# Side-chain changes in a minibinder against a VCBS repeat-containing protein

The target is a VCBS repeat-containing protein from Bacteroidota, and the binder is an 87-residue minibinder.

Target sequence: MKQIFKFYILLILGFLSSNSFCQNYNHIVFEVYGDLNKDGLADLVLVKEENKDKHNPFLLEIKFQEKDKSYRTVLSSETAVVDKFTGEDKITICLLESIEIKKGILIFNQSLIRGTFKHKFRFQKNNFELIGIHFNSANPGYFLTVDYNLSTGKMIEVKRAYETDKIIEENITIEKITPLPNLKKFNPLDHLY

Starting binder sequence: MKKLSPEKLKGKQLKIDEDGDLVLVDENGNVVKIKEEYFPLIPLQFQGAYKKIPKEQAKSQLKVLIEFFKRKGEEEFARFFESLLKQ

Co-folded model of the target and the binder:
Amino acid sequence: MKQIFKFYILLILGFLSSNSFCQNYNHIVFEVYGDLNKDGLADLVLVKEENKDKHNPFLLEIKFQEKDKSYRTVLSSETAVVDKFTGEDKITICLLESIEIKKGILIFNQSLIRGTFKHKFRFQKNNFELIGIHFNSANPGYFLTVDYNLSTGKMIEVKRAYETDKIIEENITIEKITPLPNLKKFNPLDHLY
Amino acid sequence: MKKLSPEKLKGKQLKIDEDGDLVLVDENGNVVKIKEEYFPLIPLQFQGAYKKIPKEQAKSQLKVLIEFFKRKGEEEFARFFESLLKQ
């Protein structure tokens, strides 16, 4: 009797564990091509969503093209793209608007309630390393722009008046981070600058 | 102050001062004003930090942020912090 009862419990747990866990990222929201590893072959960046989850999470995949035209997955992340919603109330505070590949640099462009920010990655040292952050916000009477080059550590903060586009204030500092953040373990919420 | 991180929040209190400004008060009573130009980042910074600080501190800080942004007429920000408080 105890043997049979253990068997049913194990089957039920195994069944629940094996078939109900996985997120189904079944809808592609971004598909971008470009050479990321300097081999002259266009690589692939995909962002897929699970839109039945109350948070509407995303899966980032990066695939390098091989000489035979096949694609090899080199990165998969469930954290590199911020969830669309905070929960069932469907509040959005950050949204990935676009992905670009420019001169081998992978760029994520995000919108905020009152601003934008970008994360820029370069494939180096066998990793996608965060090399740049750009933040822009609209404030009463001025724009704030922040450019952070993580490779050099140079951070430039500029306030510009709306009407004249004149620089009201400029601040330049050096802040080095070693090692550079890695896209594989990346959460945008930890790197706003 | 530009960034609300778990390290900067540890052992400190978020408050609305007598002038209506958002401030962080450390354990020695030192006061740092959070500048208005960085308010657009607060939702994301706090969402990244609030699970990494003690629950009662996070709850207290959420209530301060809700009140602050309501006073400013920033209802979308206030609703975001209310949603975190419900979790």

The site on the target combines strand residues, including Phe135, Ser137 and Leu144, with loops around Thr86–Cys94 and Leu112–Arg114 and a largely hydrophobic patch at Leu189, Leu192 and Tyr193. All structures and binding effects described here are computational predictions, with no experimental measurement behind them. Each variant is compared with the parent sequence, meaning the best design at that point.

## Y38P, P43A and R71K

Together, Y38P, P43A and R71K give a better predicted binder, and all are carried forward. In a binder loop, Pro38 gives up the tyrosine's hydrogen bond to target Glu157 but keeps Leu144 and adds Phe135. Ala43, in helix 1, meets target Ile93 as the proline did, while position 71, in helix 2, has no steady contact. Nearby, binder Phe39 gains contacts with target Asn139 and Pro140, and binder Glu37 loses Tyr142 and Lys159. No single change can be credited.

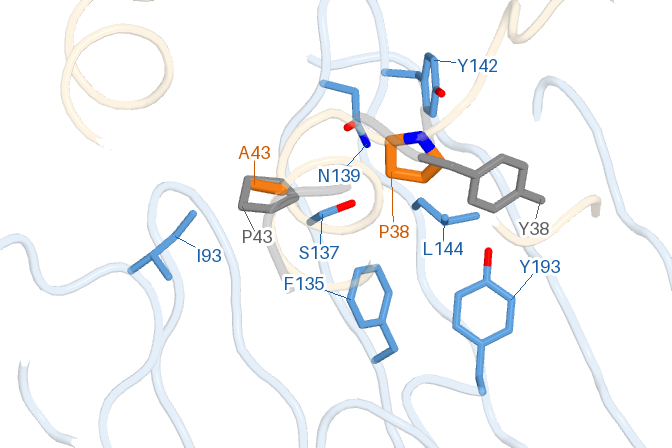
Y38P and P43A, with old side chains in gray, new ones in orange, and target residues including Ile93, Phe135 and Leu144 in blue. Dashes in these pictures mark polar contacts in a single prediction; only those that persist from model to model count as bonds in the text.

## F80L

The F80L variant underperforms severely in silico. Phe80, in helix 3, rests against target Thr86, Ile91 and Ile93, whereas with leucine the binder cannot be placed reliably. The broad aromatic ring probably covers this loop in a way the smaller side chain cannot.

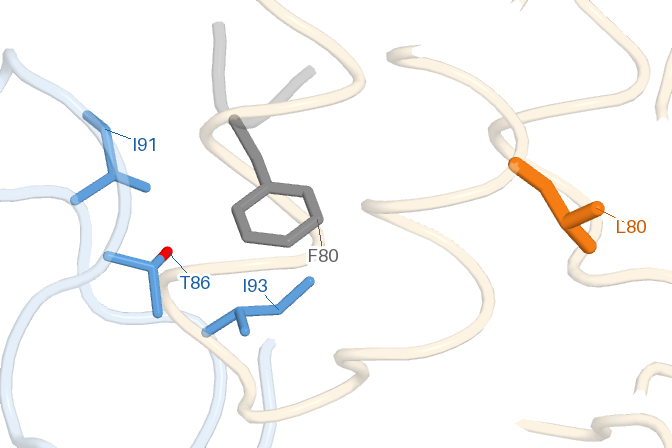
F80L, superimposed on the parent's pose, beside target Thr86, Ile91 and Ile93.

## S83E

S83E yields a poorer predicted binder. Ser83, in helix 3, hydrogen-bonds to the backbone of target Glu88 and Asp89; glutamate leaves the binding mode uncertain. A longer, negatively charged side chain plausibly fits badly against this acidic loop.

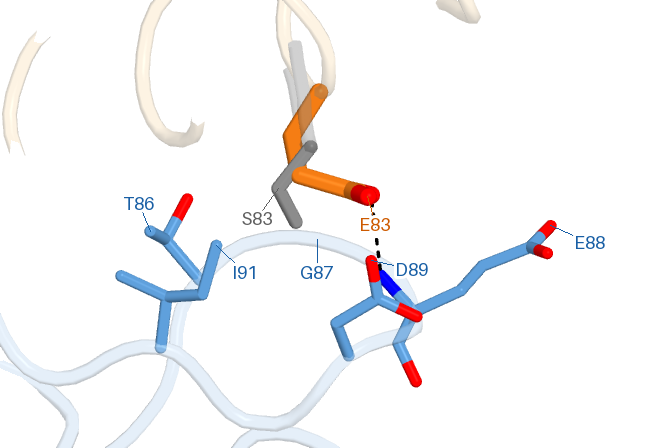
S83E beside target Thr86, Glu88 and Asp89.

## M1W, F77M and S83N

Combining M1W, F77M and S83N produces a far poorer predicted binder. In the parent sequence, Met1 touches target Tyr193, Phe77 in helix 3 lies against Ile93 and Ile113, and Ser83 bonds to the acidic loop. The variant has no dependable docked structure, and the responsible change cannot be identified.

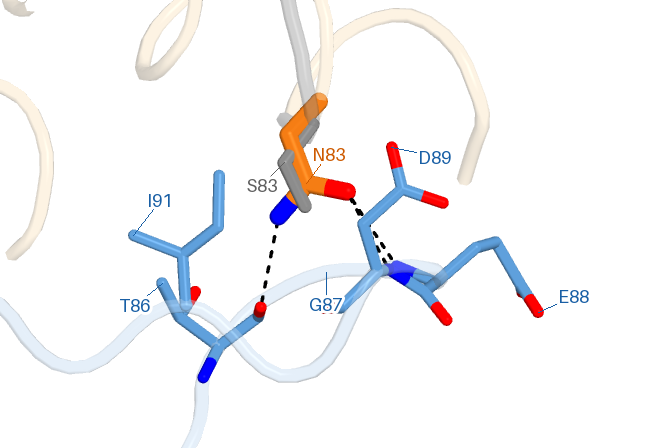
S83N with target Thr86, Glu88, Asp89 and Ile91.

## P40D

With P40D the modelled interface improves greatly, and the variant becomes the parent sequence. Pro40, in helix 1, simply rests against target Leu112 and Ser137. Aspartate keeps the Leu112 contact and hydrogen-bonds to Ser137 and the backbone of Ile113, Arg114 and Gly115. A loop's backbone NH groups can cradle a carboxylate, which probably explains the gain. Binder Leu44 also reaches target Phe117, and binder Phe77 reaches Arg114.

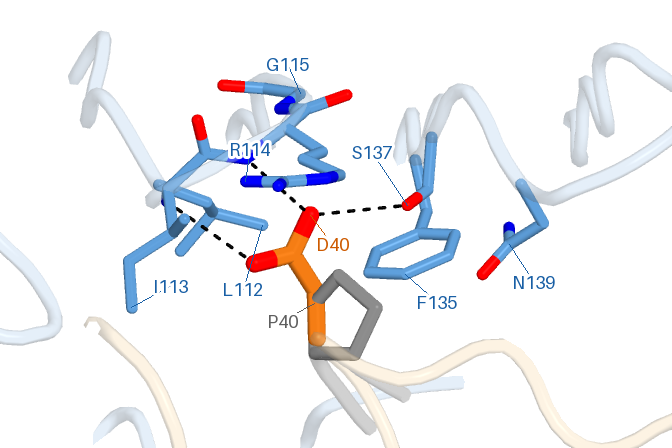
P40D among target Leu112, Ile113, Arg114, Gly115 and Ser137.

## K10A, E36D and I53L

K10A, E36D and I53L leave predicted binding essentially unchanged and are not retained. Binder loop positions 10 and 53 have no steady target contact before or after. Asp36 keeps a backbone hydrogen bond to target Tyr142 but loses both a salt bridge with Lys159 and a close approach to the like-charged Glu169, effects that may cancel.

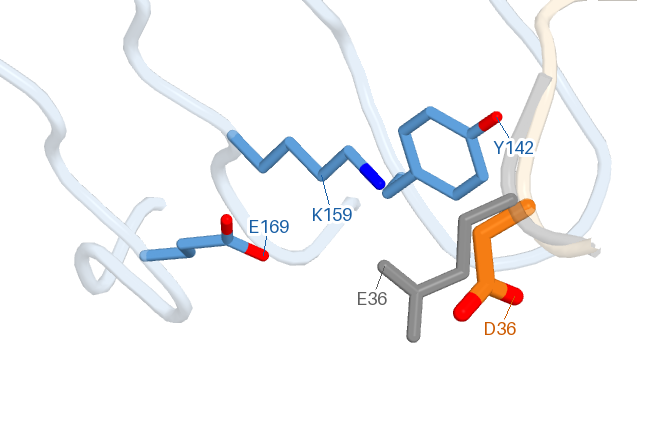
E36D near target Tyr142, Lys159 and Glu169.

## E74L, E76D and S83P

Under E74L, E76D and S83P, the modelled interface deteriorates sharply. Binder loop position 74 loses its salt bridge with target Arg114, although Asp76 forms one in place of the glutamate's contact with Ile113. Pro83 touches target Asp89 and Ile91 but lacks the serine's hydrogen bond, made to Thr86 in this parent. Proline may also distort helix 3, though its effect is not isolated.

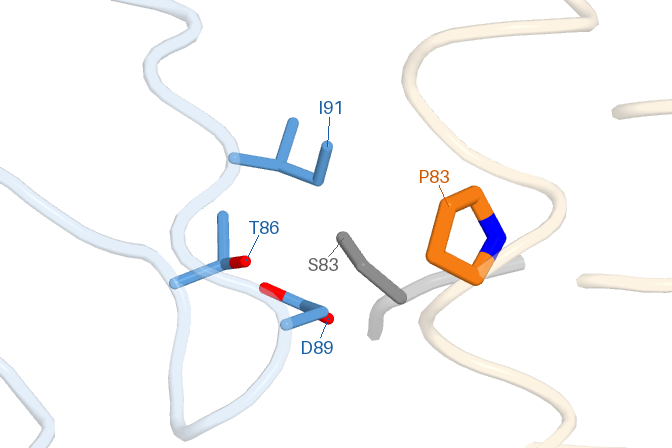
S83P beside target Thr86, Asp89 and Ile91.

## Q87S

The Q87S variant performs about as well as the parent sequence in silico and is not kept. The binder's terminal glutamine only grazes the target, while serine lies against target Glu88. The chain end appears to contribute little either way.

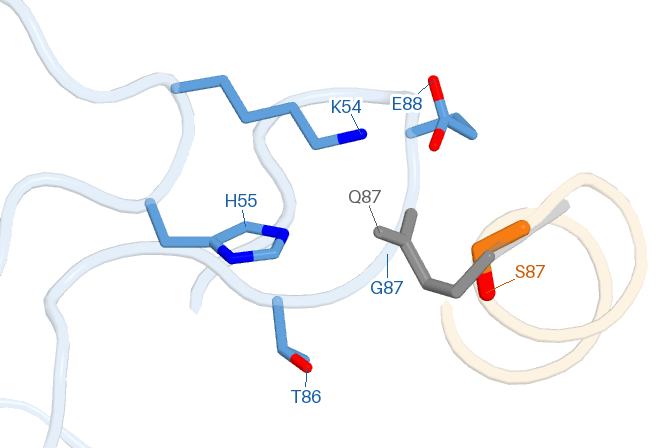
Q87S near target Lys54, His55 and Thr86–Glu88.

## P38Y, D40Y and R79F

P38Y, D40Y and R79F make a much poorer predicted binder. No reliable complex emerges to compare with the parent, where Pro38 meets target Phe135 and Leu144, and Arg79 in helix 3 only brushes Ile91. Replacing the hydrogen-bonded Asp40 with a bulky ring is a likely cause, although the other changes may contribute.

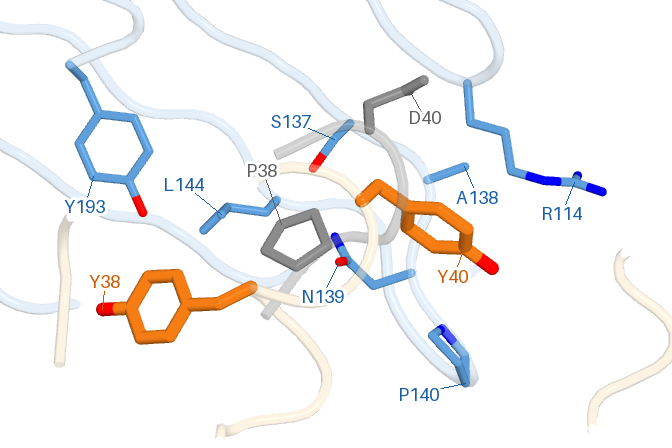
D40Y and P38Y with target Arg114, Ser137, Asn139 and Leu144.

## D40I and A43L

The variant carrying D40I and A43L underperforms by a wide margin in silico. Its position on the target is unresolved. Isoleucine's side chain cannot reproduce the hydrogen bonds of binder Asp40, and leucine may crowd target Ile93 where alanine fitted; either could matter.

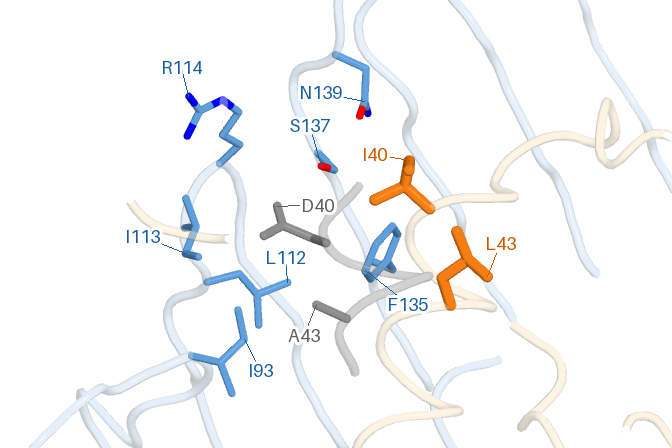
D40I and A43L, superimposed on the parent's pose, with target Ile93, Leu112–Arg114 and Ser137.

## D40E and R79Y

With D40E and R79Y, the modelled interface deteriorates greatly. Glu40 still bonds to the backbone of target Ile113 and Arg114 but loses the hydrogen bonds to Gly115 and Ser137. Tyr79 settles against target Asp89 and Ile91, and binder Phe77 loses Arg114. Length therefore seems to matter at position 40 as well as charge, though R79Y may share responsibility.

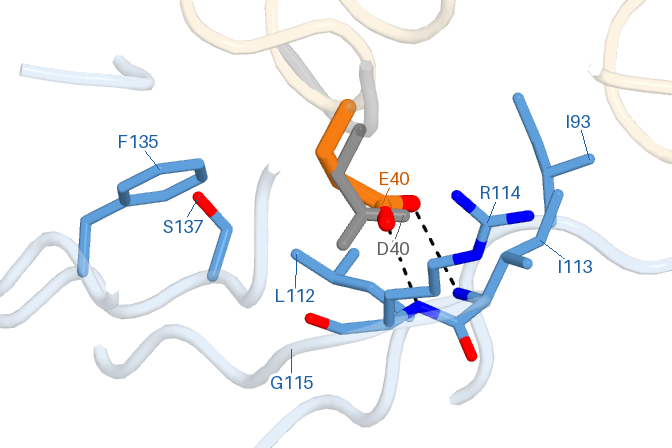
D40E among target Leu112–Gly115, Phe135 and Ser137.

## F39M and F77M

F39M with F77M gives a far poorer predicted binder. In helix 1, Met39 preserves the backbone hydrogen bond to target Asn139 but loses the ring's packing against Pro140. Met77 retains target Ile113 while losing Ile93 and Arg114. Flexible methionine apparently substitutes badly for a flat ring at one or both positions.

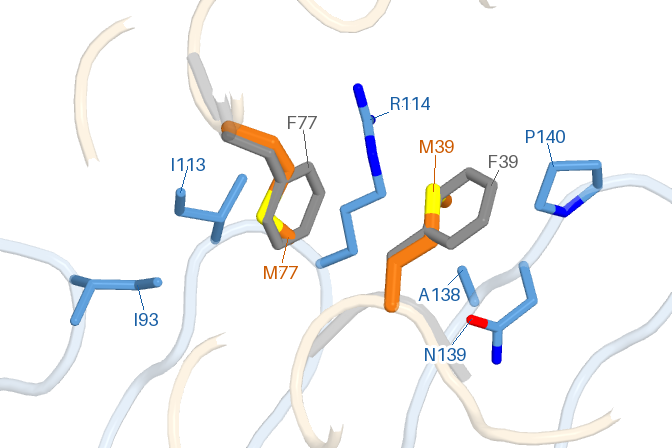
F77M and F39M with target Ile93, Ile113, Arg114 and Pro140.

## E36D and Q47L

The E36D and Q47L variant outperforms the parent sequence in silico, and both changes are carried forward. Gln47, in helix 1, contacts only target Leu189, whereas leucine also reaches Thr86 and Ile93, suiting this largely nonpolar surface. Asp36 again keeps only its backbone bond to target Tyr142. Because E36D appeared earlier in a neutral variant, Q47L is the likelier contributor, although it is not tested alone.

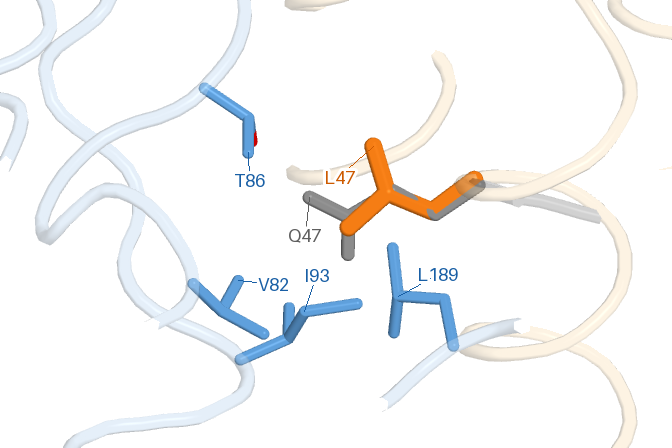
Q47L among target Val82, Thr86, Ile93 and Leu189.

## F77V

F77V alone makes a much poorer predicted binder. Phe77 lies against target Ile113 and Arg114, while valine scarcely reaches Ile113. Lost coverage is the probable reason, consistent with the variants containing F77M, and valine is also less favorable in a helix.

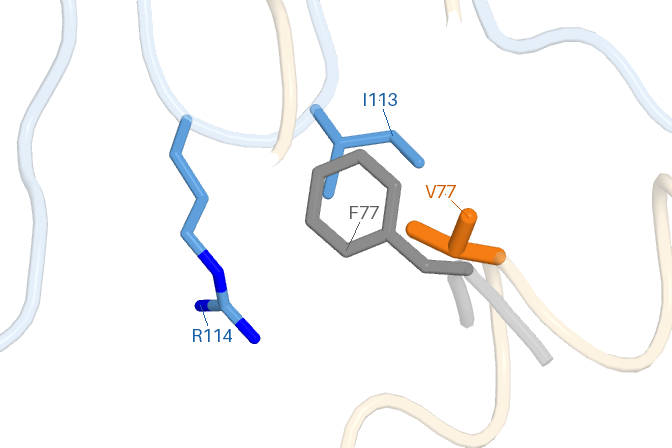
F77V beside target Ile113 and Arg114.

## D40H, A43W and L44Y

With D40H, A43W and L44Y, the design underperforms heavily in silico. It adopts no trustworthy bound arrangement. In the parent sequence, Leu44 nestles among target Ile93, Leu112, Phe117, Leu189 and Leu192, with Ala43 skimming Ile93. Larger rings may overfill this space, and histidine removes the carboxylate at position 40, but these effects cannot be separated.

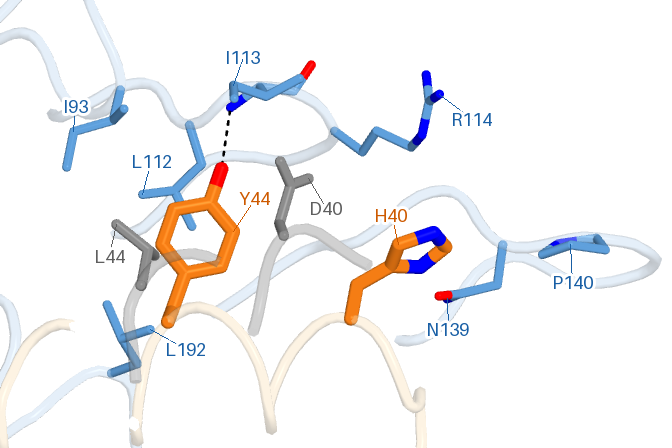
L44Y and D40H with target Ile93, Leu112–Arg114 and Leu192.

## L41E and E74Q

After L41E and E74Q, the modelled interface is about as good as before, and the parent sequence stands. Leu41, in helix 1, touches target Leu192 and Tyr193; glutamate loses the former but hydrogen-bonds to the latter. Gln74 replaces the salt bridge to target Arg114 with a hydrogen bond. The new polar contacts may offset what is lost.

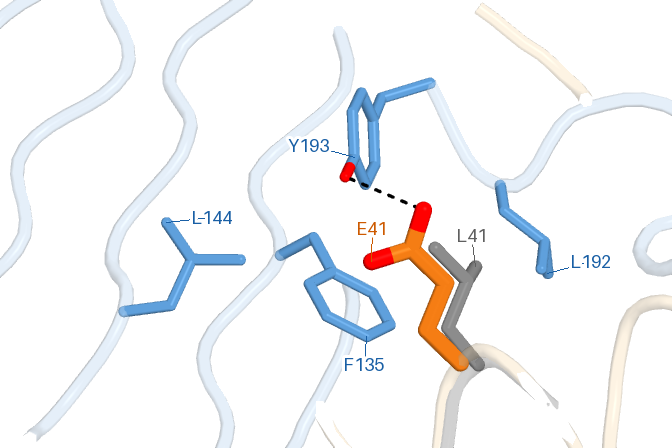
L41E near target Phe135, Leu144, Leu192 and Tyr193.

## The final design and the target's preferences

The best design carries E36D, Y38P, P40D, P43A, Q47L and R71K. It is a far better predicted binder than the starting design, and its interface is modelled with confidence.

Final sequence: MKKLSPEKLKGKQLKIDEDGDLVLVDENGNVVKIKDEPFDLIALQFLGAYKKIPKEQAKSQLKVLIEFFKKKGEEEFARFFESLLKQ

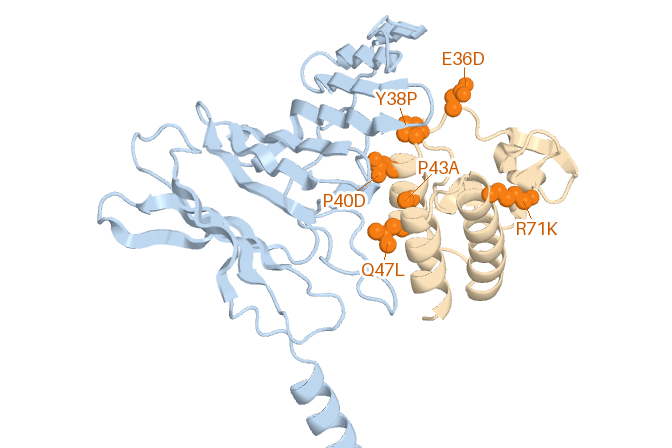
The final complex, with the target in pale blue, the binder in pale orange and side chains that differ from the start as orange spheres.

The predictions most clearly favor aspartate at binder position 40, where a short carboxylate bonds to target Ser137 and the Ile113–Gly115 backbone. They also favor phenylalanine at 77 and 80, covering target Ile113, Arg114, Ile91 and Ile93, and a small hydrogen-bonding serine at 83 beside the acidic loop. Less directly, combined changes support binder Pro38 and Phe39 against the target's Phe135–Leu144 region, and Leu44 and Leu47 against the nonpolar surface around target Ile93 and Leu189.

Binder positions 41, 74 and 87 appear to tolerate the polar replacements tried. The predictions disfavor smaller or more flexible side chains at 77 and 80, glutamate at 83, and every tested combination that replaces Asp40 or Ser83, including those that add bulk at 43 and 44.